# Fitting a helical minibinder to a fly lipid-recognition domain

A leucine on a loop of our target meets side chains from two different helices of the binder. Around it lies a largely hydrophobic site on the MD-2-related lipid-recognition domain-containing protein from Drosophilinae, and facing it is a 76-residue minibinder. Every structure and binding outcome here is computed rather than measured.

The target: MWLQLGLWMLLNEATHARLLKFTNVKCLELPTNGGFCRYDYCRLKVVRRNHVELSLKVTLLELPVTNLTTRLQCFQRRDGYRPFLYNILFDFCKLMGARKYQLSFERFVFDTIRQHSNFNHTCPWTENYMMVDKFALDINKMNMPVPPGVYRLDFTFYAYGIARSLTQVYFEKLD

The starting binder: SNEEPLEYYVDLFAESGDFSESYEQSVLNWIEQIVNEVYGDEEDEDDEDALSPEEREELLQKLKQRYLERAEEIKQ

Backbone model:
């Protein structure tokens, strides 16, 4: 009895699955948007246990877009969400137009999204939308060291120096 | 800026507050992967950033040591 219980507990610990999944999303038009853009949809879909897909679409009402800056800020949940490691302001147009692989957190983030989006060209942005479709996190593609925990990643988009929208993506990592 | 030096990320990872062996190994593995990806393309003769195998190994050890020392400082 005791040896079988101990072995069962060890086997369960050895088979504990790693996990990386979306837990919530909030898409906010900021007060200063001024009719620059709107969210058409912003949702998560649970496809199966521990597999959650993000889909969102933003319509751009002022085209072409030649000036787009993004703040990417990470929060870790402890007693509330607290700033954690990353607070990065970057030129989105330059990021999309970079020809050489560049090591940065923002590059890593958008490279993981790329195949599920129309983020496949630089500015001038002439399409009247920006879209992510059925994107799920994949622990096997997470090559950045991240402690286990519950996180929020804020994407604040500025067009022509004005804050237009905020996308808040919530996710969980378990090792 | 859309680019930061490798030491910036090494210091960030040490400052995460996770001192487990599994997290440490993930950081050390990341350092190896990234140095090879950033400095290891000898096929591109015009790449000013390419390093010899010996230079890459020296950089690897320097970054790993930087991580371990910074993590130990924070742990205490």
């Amino acid at each position: 009895m005791w040896l079988q219980l101990g072995l069962w507990m060890l086997l369960n610990e050895a088979t504990h699955a790693r996990l990386l999944k979306f837990t919530n999303v909030k898409c906010l038009e900021l007060p200063t948007n001024g009719g620059f853009c709107r969210y058409d949809y912003c949702r998560l879909k649970v496809v199966r246990r521990n597999h959650v897909e993000l889909s969102l679409k933003v319509t751009l009402l002022e085209l072409p877009v030649t000036n787009l800056t993004t703040r990417l800020q990470c929060f870790q949940r402890r007693d509330g969400y607290r700033p954690f490691l990353y607070n990065i302001l970057f030129d989105f147009c330059k990021l999309m137009g970079a020809r050489k692989y560049q090591l940065s957190f923002e590059r890593f983030v958008f490279d993981t999204i790329r195949q599920h989006s129309n983020f496949n060209h630089t500015c001038p942005w002439t399409e009247n939308y920006m879209m992510v479709d059925k994107f799920a996190l994949d622990i096997n593609k997470m090559n950045m060291p991240v402690p286990p925990g519950v996180y929020r990643l804020d994407f604040t988009f500025y067009a022509y120096g004005i804050a237009r929208s905020l996308t808040q993506v919530y996710f969980e990592k378990l090792d | 800026s859309n680019e930061e030096p490798l030491e910036y990320y090494v210091d960030l990872f040490a400052e995460s507050g996770d001192f487990s062996e599994s997290y440490e190994q993930s950081v050390l593995n990341w350092i190896e992967q990234i140095v090879n990806e950033v400095y290891g393309d000898e096929e591109d003769e015009d790449d000013e950033d390419a390093l010899s195998p010996e230079e890459r190994e020296e950089l690897l050890q320097k970054l790993k040591q930087r991580y371990l020392e910074r993590a130990e400082e924070i742990k205490q």

That leucine is the target's L103, touched by binder L6, W30 and I34. The binder also covers target L85 and Y86 and the loop from M144 to P147. Throughout, residues numbered up to 76 are the binder's, and higher numbers are the target's.

## L12D

Once L12D is made, the binder is predicted to hold the target far more loosely. L12, on helix 1, rests against target L85 and Y86, whereas the aspartate variant finds no reliable placement. Burying a charge against these hydrophobic side chains probably costs too much, so we keep the starting design.

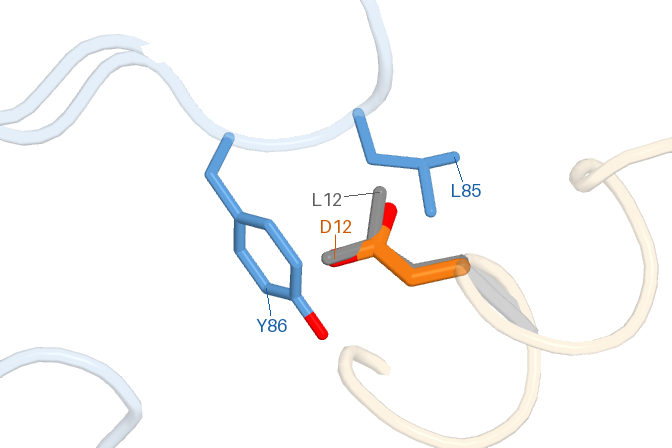
L12D overlaid on the earlier pose, with the old side chain gray, the new one orange, and target L85 and Y86 blue. Throughout, dashed lines are the polar contacts of just the one model drawn; the text goes by what most predictions agree on, which may be fewer bonds.

## E4Q+S26Q

E4Q+S26Q leaves us with a stronger predicted binder. On helix 1, E4 only grazes target L103, while Q4 makes a backbone-to-backbone hydrogen bond with it. On helix 2, S26 hardly reaches P145, while the longer Q26 hydrogen-bonds to K173. Binder N2 also picks up I88 and L89, and Y9 moves its hydrogen bond from the backbone of F105 to that of L103. We can't divide the credit, and both edits carry forward.

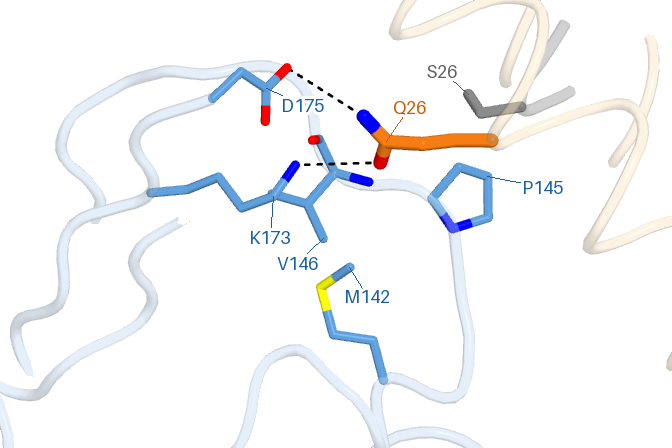
S26Q with target P145, V146, K173 and D175.

## I34R+V38E

With I34R+V38E, predicted binding weakens. Both original helix 2 residues lie against target Y101 and L103. Their charged replacements merely brush L103, with R34 also skimming N143. Lost hydrophobic packing is the likely cause, though either edit could be responsible, and neither stays.

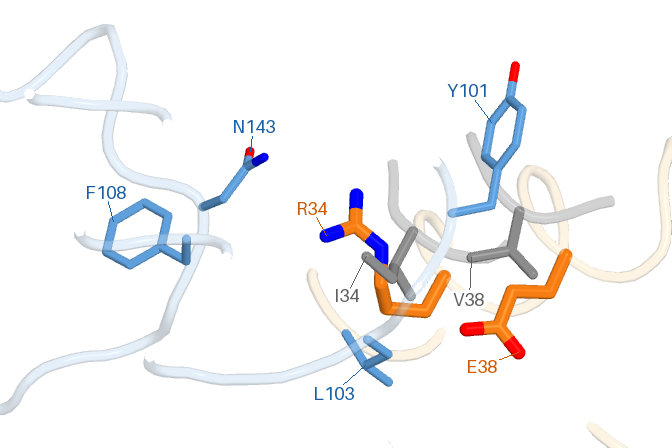
I34R+V38E with target Y101, L103, F108 and N143.

## Q26Y

The way I see it, Q26Y is a large loss for predicted binding. We give up the glutamine that bonds to target K173, and the complex no longer takes a dependable shape. A rigid ring may not fit where a slim, flexible amide does. Q26 remains.

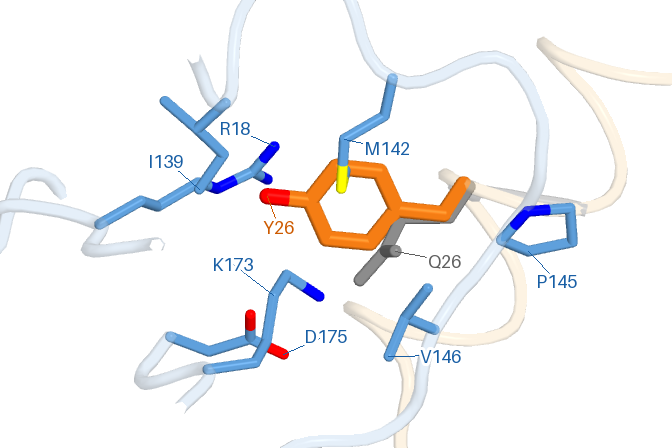
Q26Y overlaid on the earlier pose, beside target P145, V146, K173 and D175.

## Y9E

Y9E sharply weakens modelled binding. Y9, on helix 1, leans on target L103 and F108 and bonds to the L103 backbone. With glutamate, the binder's position becomes uncertain, presumably because a carboxylate suits these greasy neighbours poorly. We keep the tyrosine.

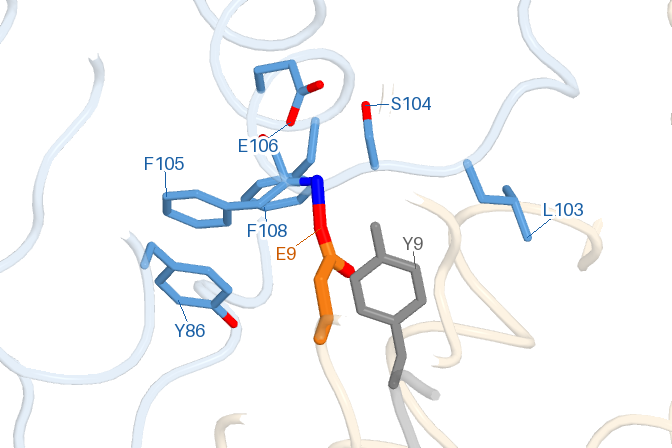
Y9E with target Y86, L103, F105 and F108.

## Y9L+Q26S

Once Y9L+Q26S is in place, the binder is expected to bind about as before. L9 touches target S104 in place of tyrosine's contacts with L103 and F108, and S26 gives up the K173 bond. New packing elsewhere, binder S16 on F84 and I34 on F108, may compensate. Neither lost hydrogen bond looks indispensable, but the best design so far stands.

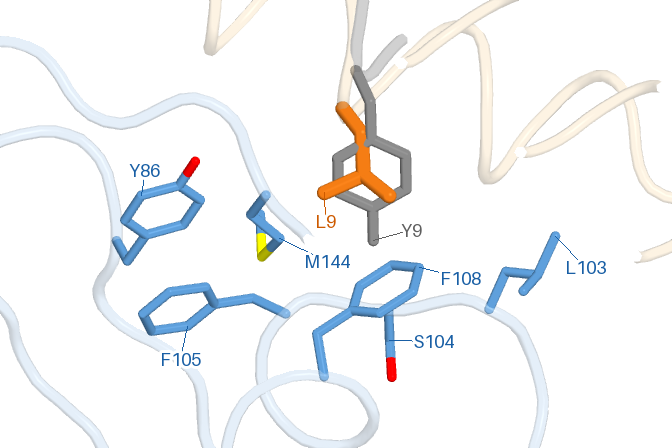
Y9L with target Y86, L103, S104 and F108.

## D18M

D18M leaves an about equally good binder in the prediction. This loop residue already touches target P147. Methionine extends to P148, and binder S20 gains a hydrogen bond to D175. The extra contact brings no clear benefit, so D18 stays.

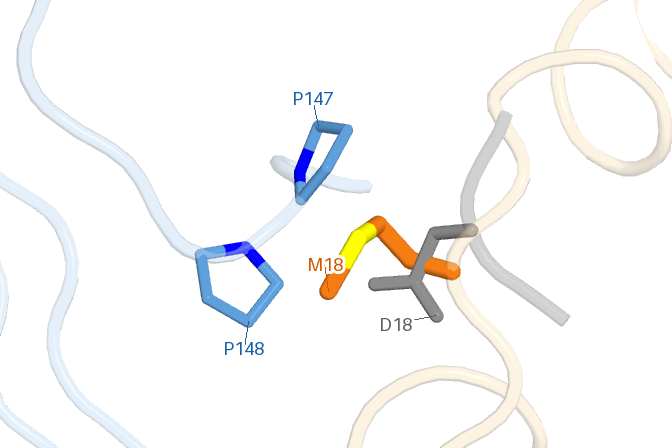
D18M with target P147 and P148.

## P5A

With P5A, predicted binding improves. The helix 1 proline has no lasting contact with the target, but alanine nestles against L103. Binder Y9 gains Y86 and recovers its bond to the F105 backbone, while N2 and E3 lose contacts. Alanine may help through its own packing, or by letting the helix settle differently. It joins the best design so far.

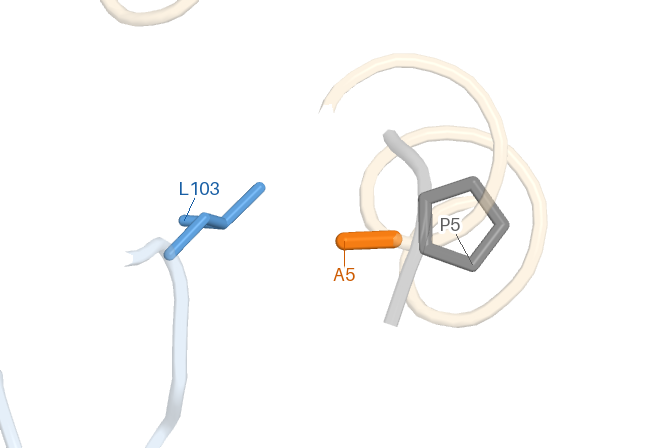
P5A with target L103.

## Y23K+E37A

As I read it, Y23K+E37A is a heavy loss for computed binding. On helix 2, Y23 lies along target P145, V146 and P147, while E37 scarcely meets Y101. The variant has no convincing docked arrangement. I suspect Y23K, since aromatic rings stack well on prolines, but this step doesn't isolate it. We drop both edits.

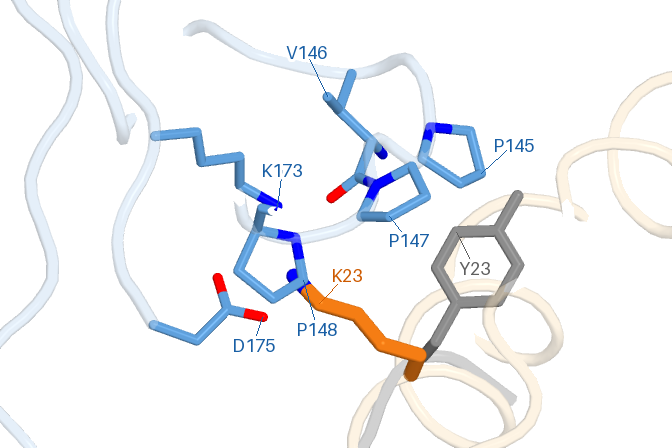
Y23K overlaid on the earlier pose, beside target P145, V146 and P147.

## Y9F+D18E

Y9F+D18E has little effect on predicted binding. F9 keeps tyrosine's packing against target Y86, L103, S104, F105 and M144, but lacks the hydroxyl for the F105 hydrogen bond. The longer E18 adds P148 to its P147 contact. The ring seems to be the useful part of Y9, and neither edit is retained.

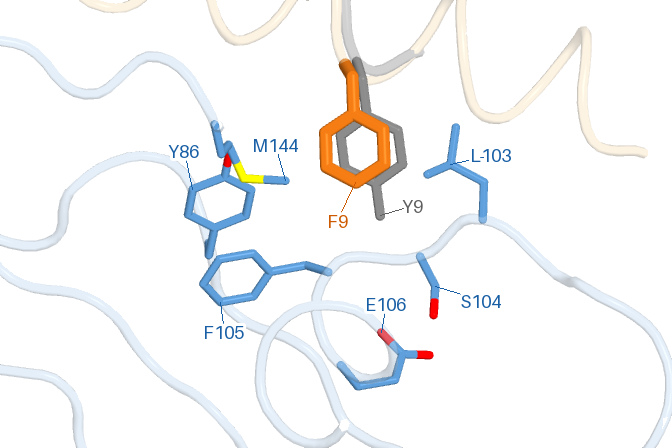
Y9F with target Y86, L103, S104, F105 and M144.

## Y9S

Once Y9S is introduced, the modelled binder holds on far more loosely. The ring that spans target Y86, L103 and M144 is gone, and no trustworthy pose emerges. Serine has a hydroxyl, but is probably too small and polar to fill that space. Y9 stays.

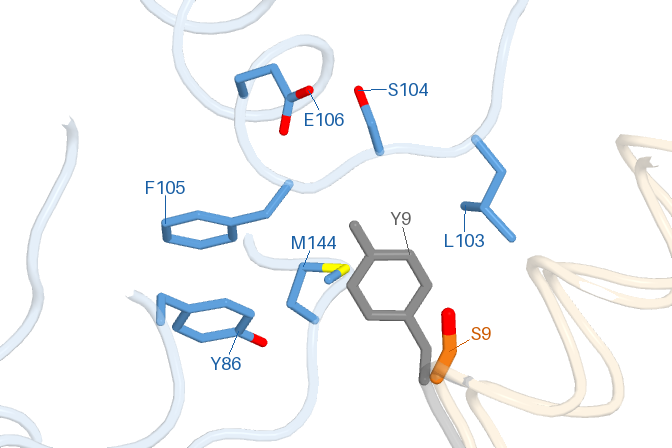
Y9S overlaid on the earlier pose, beside target Y86, L103, F105 and M144.

## S16E+D18M

S16E+D18M leaves a much weaker predicted binder. On helix 1, E16 touches target F84 and L85 just as serine does, and M18 again adds P148, so the contacts alone don't explain it. Since D18M is neutral in an earlier step, I suspect the charge placed beside two hydrophobic residues. Both edits are discarded.

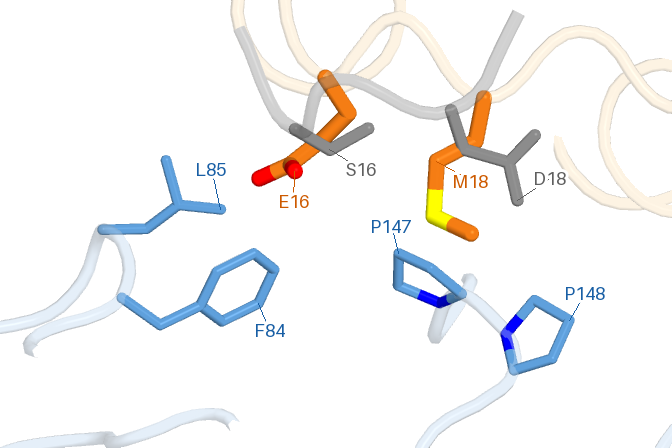
S16E+D18M with target F84, L85, P147 and P148.

## Q26F

With Q26F, computed binding weakens greatly. By now, Q26 hydrogen-bonds to target K173, D175 and the backbone of V146. Phenylalanine's side chain can make none of these bonds, and the binder can't be placed with confidence. Taken with Q26Y, this suggests a polar corner unsuited to bulky rings. We keep glutamine.

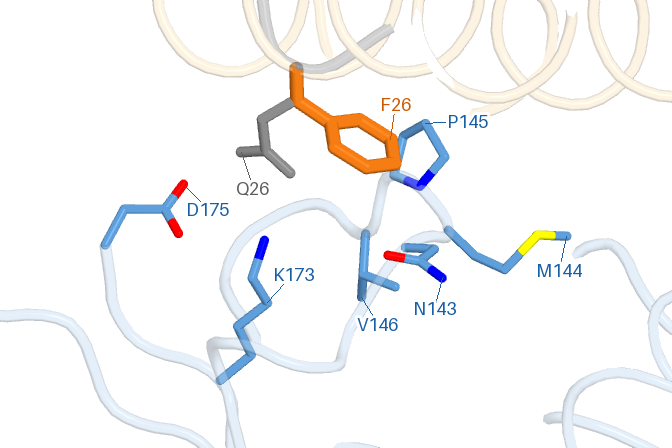
Q26F overlaid on the earlier pose, beside target V146, K173 and D175.

## Y9F

To my eye, Y9F alone is a non-event for predicted binding. The ring keeps the same target neighbours and loses its bond to the F105 backbone, while binder N2 and Q33 gain hydrogen bonds to L103 and N143, respectively. The hydroxyl appears dispensable, but the best design so far is unchanged.

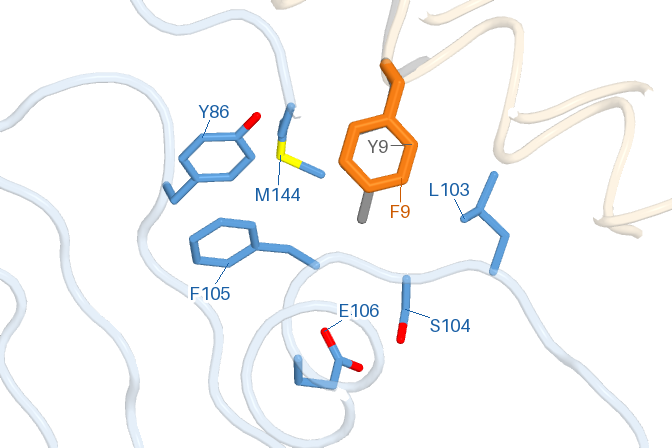
Y9F among target Y86, L103, F105 and M144.

## F13G

F13G weakens predicted binding. F13, on helix 1, covers target M144 and P145, whereas glycine only grazes M144. Binder L12 picks up M144, apparently without making up the difference. Glycine probably leaves a gap and may also loosen the helix, so F13 remains.

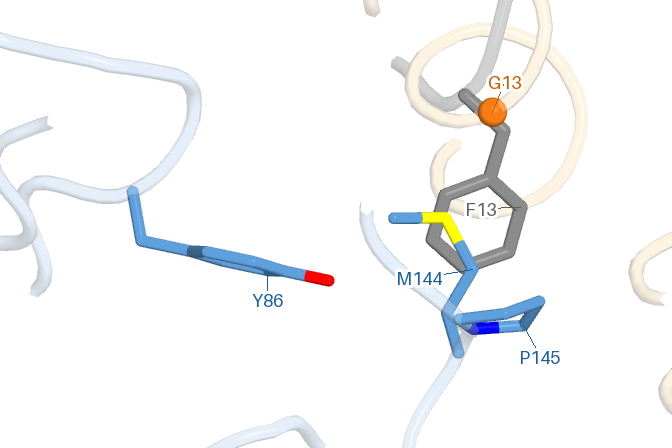
F13G with target Y86, M144 and P145.

## W30V

Once W30V is made, the binder is predicted to bind much as before. On helix 2, valine keeps tryptophan's contacts with target M144 and P145 and trades L103 for N143. Binder Q26 loses its bonds to K173 and D175, and L12 loses L85, with little net effect. A large ring seems optional here, though we keep W30.

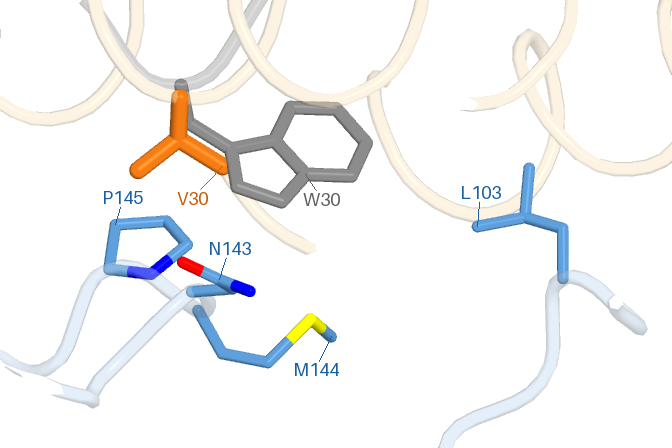
W30V with target L103, N143, M144 and P145.

## S16V

S16V leaves the modelled binder about as good as it was. Valine retains target F84 and L85 and adds P147, while binder S22 gains a bond to D175 and Y9 loses Y86. A small uncharged residue seems sufficient, and serine stays.

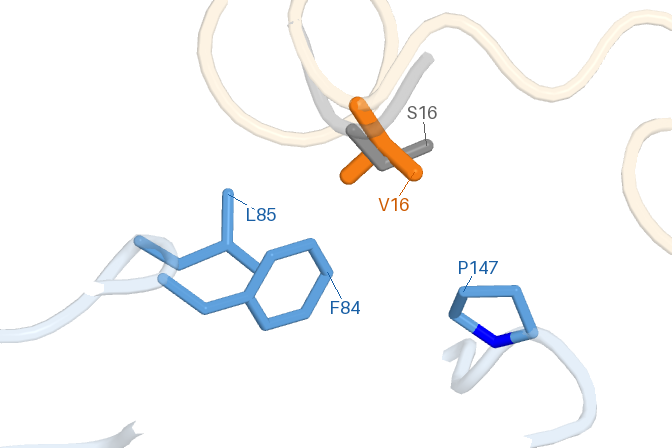
S16V with target F84, L85 and P147.

## I34T

With I34T, predicted binding improves. Isoleucine and threonine both sit against target L103, so the contacts offer no explanation. Perhaps a smaller, partly polar branched side chain suits this edge of the site. We carry the edit forward.

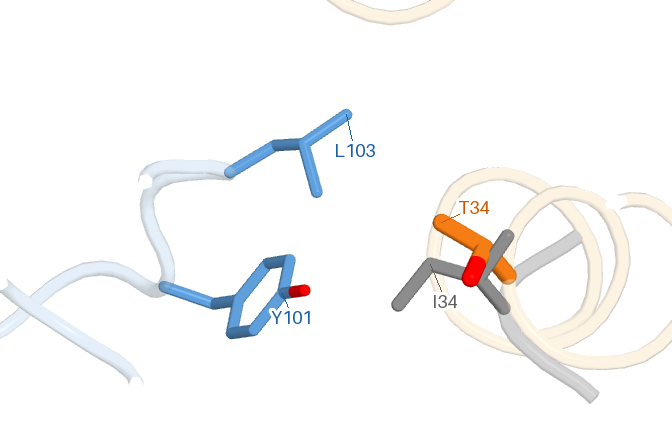
I34T with target Y101 and L103.

## E4Q+P5A+S26Q+I34T

These four edits make the best design overall, with a confidently modelled interface and far better predicted binding than the start.

Its sequence: SNEQALEYYVDLFAESGDFSESYEQQVLNWIEQTVNEVYGDEEDEDDEDALSPEEREELLQKLKQRYLERAEEIKQ

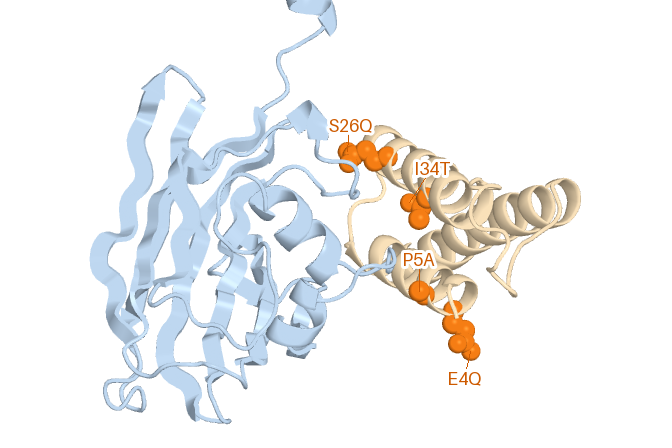
The whole final complex, with the target pale blue, the binder pale orange, and the side chains of E4Q+P5A+S26Q+I34T as orange spheres.

So what does this target want? The predictions favor a hydrophobic binder face: leucine at 12 against target L85 and Y86, phenylalanine at 13 over M144 and P145, and probably tyrosine at 23 along P145 to P147. Position 9 needs hydrophobic bulk, from tyrosine, phenylalanine or, in one paired edit, leucine.

Around target L103, they favor alanine at 5 and threonine at 34, while 30 accepts tryptophan or valine. Toward K173 and D175 they favor glutamine at 26, though its gain comes together with Q4. Position 18 is forgiving.

What they argue against is negative charge at 9, 12 and probably 16, a charged pair at 34 and 38, tiny side chains at 9 or 13, and aromatic rings at 26.